Researcher: The target is a radical SAM domain-containing protein from Halobacteria, possibly just one domain of it.

Its sequence is: MVNALEPGAPPPLTRWQTLDMLQLEGVSVFISMSPTYPTMDEHGLHRLLTRAIALQPSVVFHEPINPRGQNFEMMVQALQEAGLSGAANEFYRLQDPGEWVEYALKHLNWVQQKSKEVDGPPVHSWPDRDLLSATKGELRDQLAAMRQAPSPESFSEEAPPEHAEAHSPLFESYEEIEHLVIPENIE

The starting minibinder is: MENEYFIIDLNDPDAKAVRIPKFTRKIFRKFQRKAMKEQAKNGNPFDALLFVIARRRKKKEDE

Predicted starting complex, target first:
Amino acid sequence: MVNALEPGAPPPLTRWQTLDMLQLEGVSVFISMSPTYPTMDEHGLHRLLTRAIALQPSVVFHEPINPRGQNFEMMVQALQEAGLSGAANEFYRLQDPGEWVEYALKHLNWVQQKSKEVDGPPVHSWPDRDLLSATKGELRDQLAAMRQAPSPESFSEEAPPEHAEAHSPLFESYEEIEHLVIPENIE
Amino acid sequence: MENEYFIIDLNDPDAKAVRIPKFTRKIFRKFQRKAMKEQAKNGNPFDALLFVIARRRKKKEDE
Repeated sequence: MVNALEPGAPPPLTRWQTLDMLQLEGVSVFISMSPTYPTMDEHGLHRLLTRAIALQPSVVFHEPINPRGQNFEMMVQALQEAGLSGAANEFYRLQDPGEWVEYALKHLNWVQQKSKEVDGPPVHSWPDRDLLSATKGELRDQLAAMRQAPSPESFSEEAPPEHAEAHSPLFESYEEIEHLVIPENIE
Repeated sequence: MENEYFIIDLNDPDAKAVRIPKFTRKIFRKFQRKAMKEQAKNGNPFDALLFVIARRRKKKEDE
């Protein structure tokens, strides 16, 4: 058990209960499972998706990690600094295009398949252009079709409302979430 | 037209909702970067990053 600030089993129930209250406050909820890492297995992803679906989001966003991004190098460096060299090596393998394609297709299939099995909300995946370039044949066509889903930017003003359900508010006021707001130096 | 957005990092035990004026990929990537760094420090690269994006378009009740 890691000994960081209350690090053991995270108290996911409390945070999930907070999200339920936001839904009941007439707040549309969208869940991002992005990125997912090469260190994750199918059962973990299914468990995570099931928990996300329980919050009744209007959409779930999912992306495998892109080894070309700045976040990838930052993660590998942080894992090495933390002494987690085995995990770092699993990330390094993704710099080989074949390894990246295999991992990414597994994650995409695992999440999409699970969502369909449980009649879940739409899972929007935006496979990177680099991933399409590294994939051939029918699999590339499948990835290209996934990119037809709305992008996160289109989410800002015109998120599809037919999947969002407004509920009567349960919060007596916004005070319960005010302590979660970072001081305003953002526009 | 008066949308408020909140981002909550579910992987942070001390999760804090951050209010932003709009949700964009650029803004989201900043939160991902911060969360990934913390996840690596805590030795927990085996869980997916979970973020809630909450949109409140609550108006007066007659809207």

What is the site like?

Modeller: It includes the target strand from V27 to S32, the loop after it, nearby helices and a loop around F155. All the structures and binding effects here are computed, not measured, and may be mistaken.

Researcher: Each candidate is compared with the reference, the best design so far. Binder loop residue A17 has no steady target contact. Does A17P retain less predicted affinity than the start?

Modeller: No, it is predicted to retain about the same, so A17 stays. Proline makes no steady contact either. The pose shifts and binder D12 loses its backbone hydrogen bond to target R15, apparently at little cost.

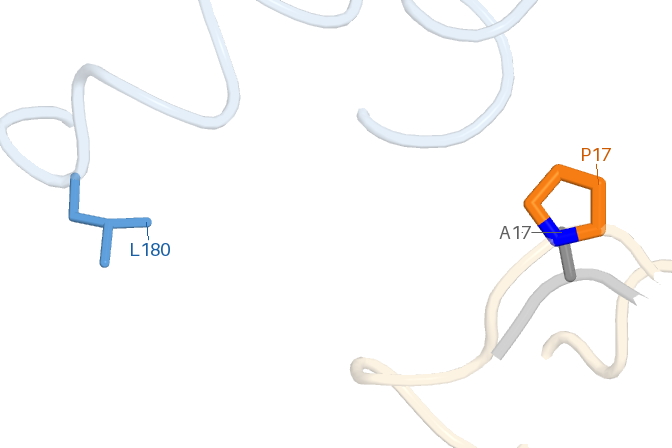
A17P near target L180, with the old side chain gray, the new one orange and target residues blue. Throughout, dashed lines are the polar contacts of just the one model drawn; the description keeps to bonds found in a majority of the models.

Researcher: R29, in the binder's helix, only grazes target N71. How does R29Q fare?

Modeller: About equally in the prediction, so it is not kept. Glutamine also grazes N71. Elsewhere, packing gained on target R51 and F30 may offset contacts lost with target R15, P152 and E153.

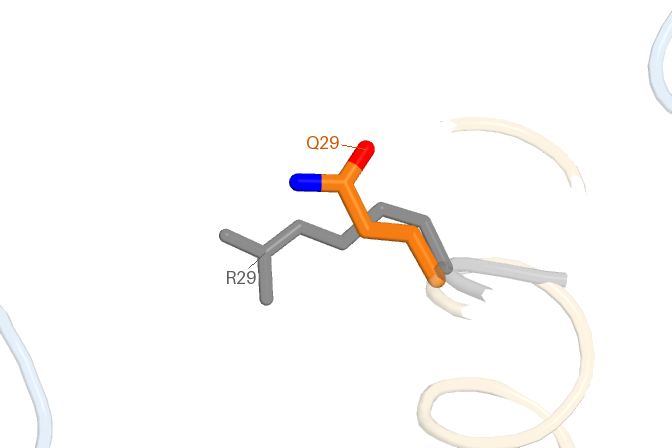
R29Q, with the old binder laid onto the new pose and no target residue close enough to draw.

Researcher: Binder loop residue D12 hydrogen-bonds to target R15 through its backbone. Would you expect D12P to help engagement?

Modeller: No, it should hinder it greatly, and D12 stays. No reliable pose emerges, so the new contacts are unknown. Earlier candidates lose that bond harmlessly, so proline's rigidity may instead be distorting the loop.

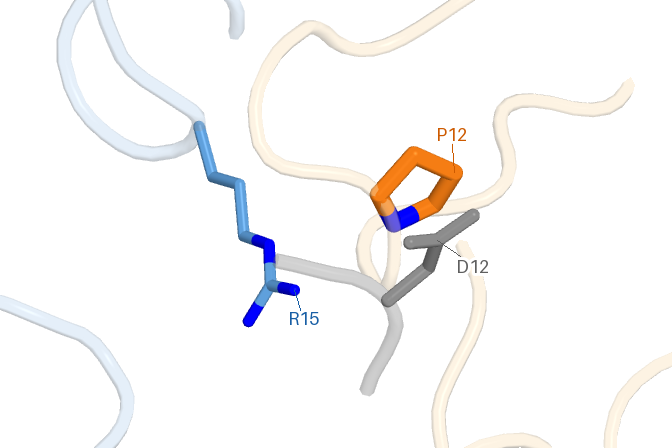
D12P beside target R15.

Researcher: Binder A48, in a loop, rests against target M40 and L48. Does A48G retain less predicted affinity?

Modeller: No, it is predicted to hold more, and becomes the reference. Glycine only brushes target Y37, M40 and L48. Binder L50 gains packing on target R51, while binder Q39 stops packing against target Y37. Removing the methyl group probably lets the loop settle into a tight space.

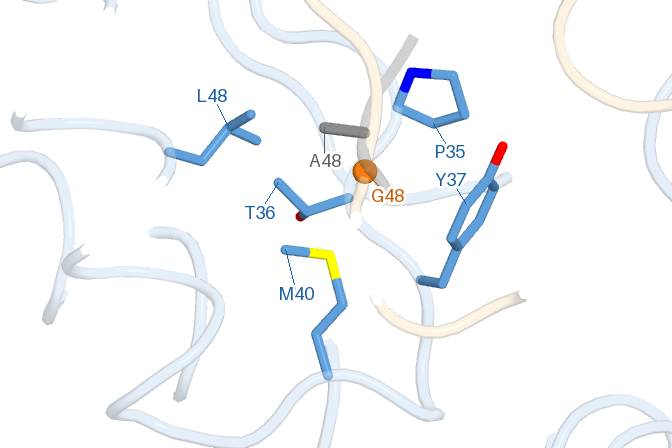
A48G among target P35, T36, Y37, M40 and L48.

Researcher: Binder loop residue P13 lightly touches target R15. How does P13D compare with this reference?

Modeller: Predicted binding is about equal, so P13 stays. Aspartate forms a salt bridge with R15, and binder V18 meets target L180. The charge pair may only repay the cost of shedding water.

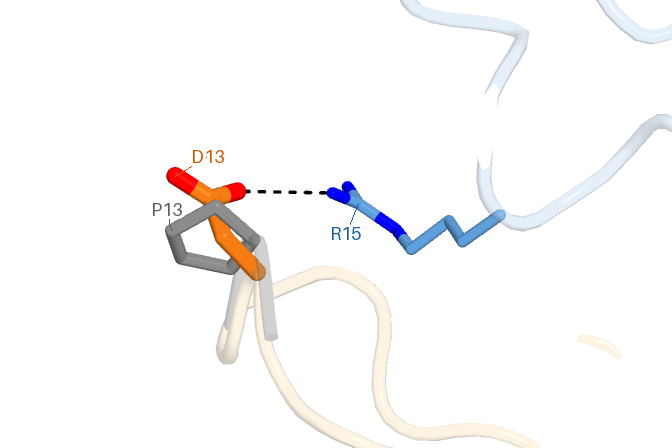
P13D beside target R15.

Researcher: Q39, in the binder's helix, hydrogen-bonds to target Y37. Should Q39L help?

Modeller: No, it is expected to hinder engagement, and is dropped. Leucine finds no steady contact, and binder R33 loses its hydrogen bond to target N71. Glutamine's amide probably suits the tyrosine in a way that a hydrocarbon cannot.

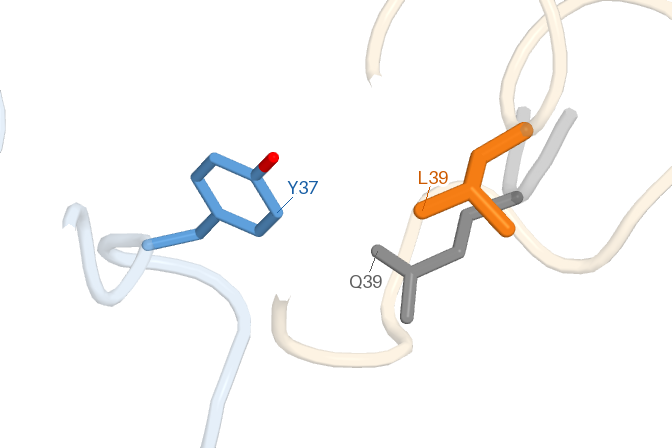
Q39L beside target Y37.

Researcher: Binder loop residue L50 lies against target M33, L48 and R51. Does L50T retain less modelled affinity?

Modeller: Yes, it is predicted to retain less, so L50 stays. Threonine hydrogen-bonds to target S32 and the backbone of S34. The shifted binder gains packing on target F61 and W126, but its R33 loses the bond to target N71 and packing on M74. The new polar bonds seem a poor exchange for leucine's hydrophobic packing.

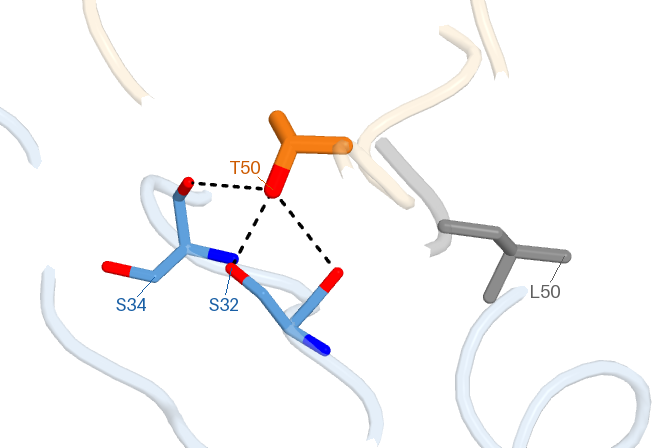
L50T with target S32 and S34, the old binder laid onto the new pose.

Researcher: Binder L10, in a loop, leans on target R15 and W16. How does L10I fare?

Modeller: About equally, by prediction, and the reference stands. Isoleucine packs against target L55 instead, and binder N11 gains a hydrogen bond to target R51. The loop seems to trade one set of contacts for a comparable one.

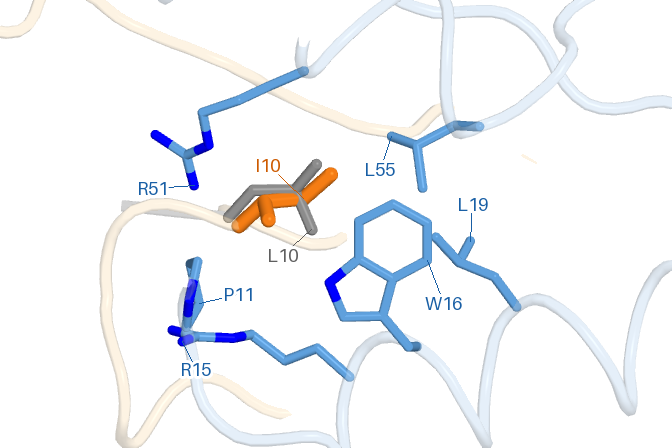
L10I among target P11, R15, W16, L19, R51 and L55.

Researcher: M36, in the binder's helix, nestles among target P35, Y37, N71 and M75. Would you expect M36H to help?

Modeller: No, it should hinder engagement, so M36 stays. Histidine keeps those neighbours and adds hydrogen bonds to Y37 and N71. However, binder R33 loses its bond to N71, and binder A40 its packing on target A78. Flexible, nonpolar methionine probably fits this hollow better than a rigid polar ring.

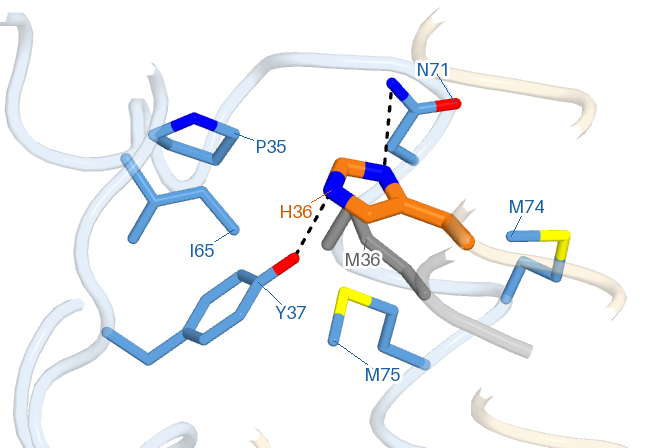
M36H among target P35, Y37, I65, N71, M74 and M75.

Researcher: Binder strand residue R55 pairs backbone to backbone with target S28. Does R55D lose predicted affinity?

Modeller: No, computed affinity is about the same, and the mutation is not kept. Aspartate only skims target V27, S28 and F30, but binder K58, K59 and K60 now bond to the backbones of target S28, E25 and G26, respectively. Pairing farther along the chain may compensate.

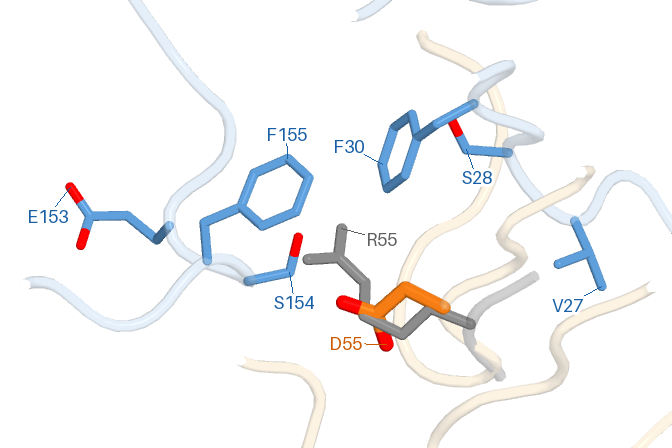
R55D with target V27, S28, F30, E153, S154 and F155.

Researcher: Binder loop residue A15 scarcely reaches target R15. How does A15D fare?

Modeller: It is predicted to fare about equally, so A15 stays. Aspartate hardly reaches the arginine either, though binder Q39 regains packing on target Y37. The charge is probably too poorly placed to matter.

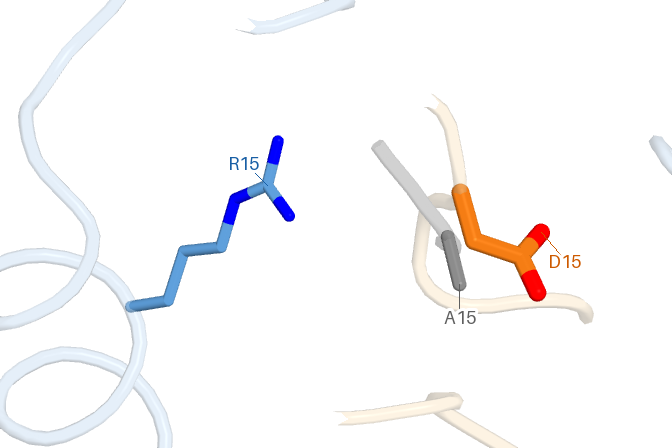
A15D beside target R15.

Researcher: Binder G48 brushes target Y37, M40 and L48 from its loop. Would G48Y help engagement?

Modeller: No, it is expected to hinder it severely, and G48 stays. Tyrosine packs against target M40 and L48, but binder L50 loses its packing on target R51, and binder R33 its bond to target N71. With glycine also ahead of alanine, bulk here probably displaces the surrounding interface.

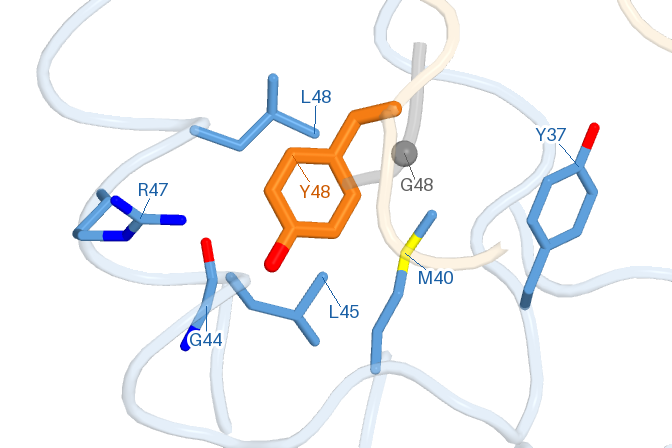
G48Y among target Y37, M40, G44, L45, R47 and L48.

Researcher: K26, in the binder's helix, has no lasting target contact. Does K26Y retain less predicted affinity?

Modeller: No, the prediction is about the same, so K26 stays. Tyrosine rests on target S168, and binder I8 meets target L19. These contacts may be too peripheral to add much.

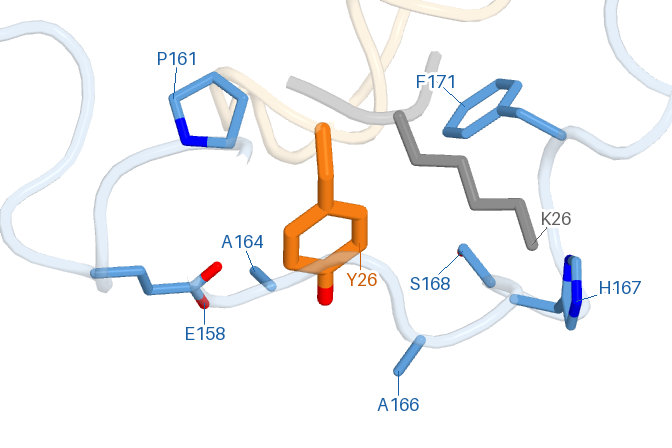
K26Y with target E158, P161, A164, A166, H167, S168 and F171.

Researcher: F6, in the binder's first strand, also lacks a steady target contact. How does F6W fare?

Modeller: It fares better in the prediction, and becomes the reference. Tryptophan makes no steady contact either, so its own contacts don't explain the gain. Binder F23 now packs against target F61 and pairs with the backbone of target S156, while binder R25 meets target F155. The larger ring may adjust the binder's internal packing and reposition those residues.

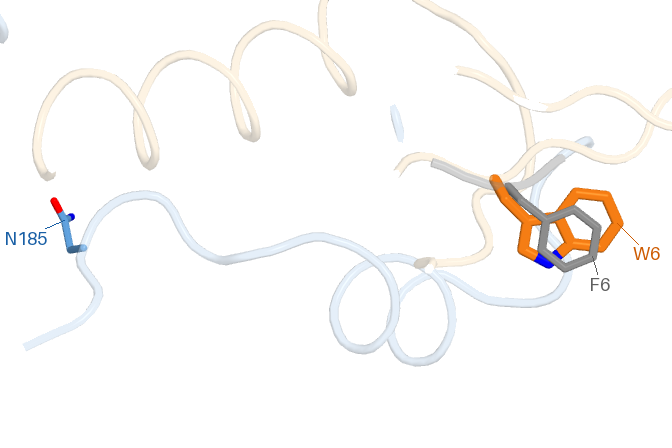
F6W near target N185.

Researcher: In this reference, binder L50 sits among target I31, M33, L48, R51 and A52. Would you expect L50F to help?

Modeller: No, it should hinder engagement greatly, so L50 stays. Phenylalanine reaches target W16 and L55 but leaves M33. Binder F23 loses its backbone pairing with target S156, and binder R25 and F28 come off target F155. The ring probably overfills the pocket and tilts the binder.

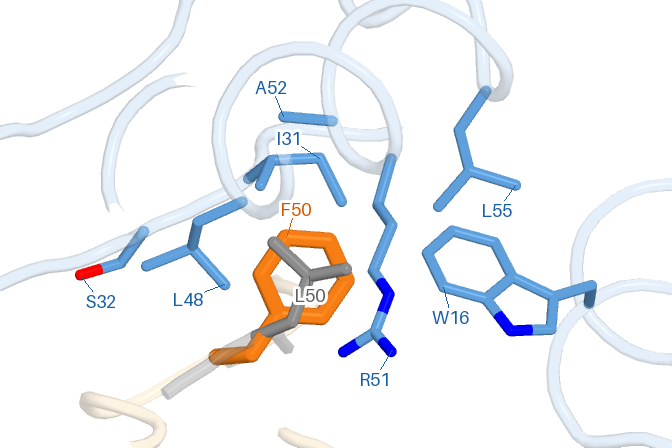
L50F among target W16, I31, S32, L48, R51, A52 and L55.

Researcher: Which design is best overall?

Modeller: The one carrying A48G and F6W. It is predicted to bind far better than the start, with a confidently modelled interface.

Its sequence is: MENEYWIIDLNDPDAKAVRIPKFTRKIFRKFQRKAMKEQAKNGNPFDGLLFVIARRRKKKEDE

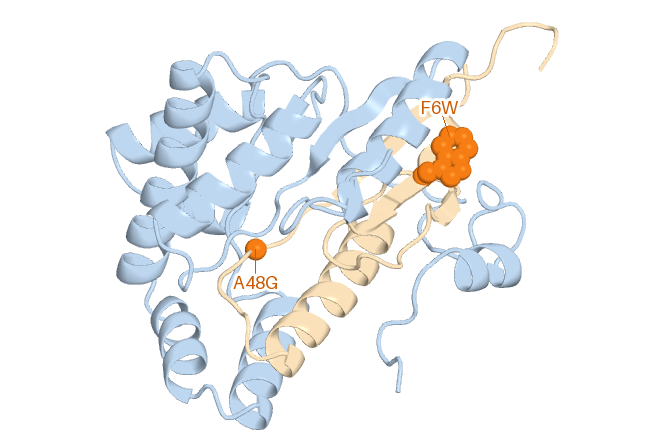
The whole final complex, target pale blue and binder pale orange, with the A48G and F6W positions as orange spheres.

Researcher: What does this target want from a binder?

Modeller: The predictions favor a binder strand whose F51, I53 and R55 pair with the backbones of target S32, F30 and S28, and a helix lying against target P35, Y37 and the stretch from N71 to L79. On that binder helix, they favor flexible, nonpolar methionine at 36 and hydrogen-bonding glutamine at 39. Binder R33's bond to target N71 disappears in several candidates predicted to be weaker, though no mutation isolates its role.

In the binder's following loop, they favor tiny glycine at 48 and a medium-sized hydrophobic residue, leucine, at 50. Tryptophan at binder position 6 seems to help indirectly, through contacts around target F61, F155 and S156.

Added charges near target R15 bring no clear predicted gain, and extra hydrogen bonds do not seem to make up for disturbed packing. In the binder, the predictions favor avoiding proline at 12, histidine at 36, leucine at 39, bulk at 48, and either a small polar side chain or an aromatic ring at 50.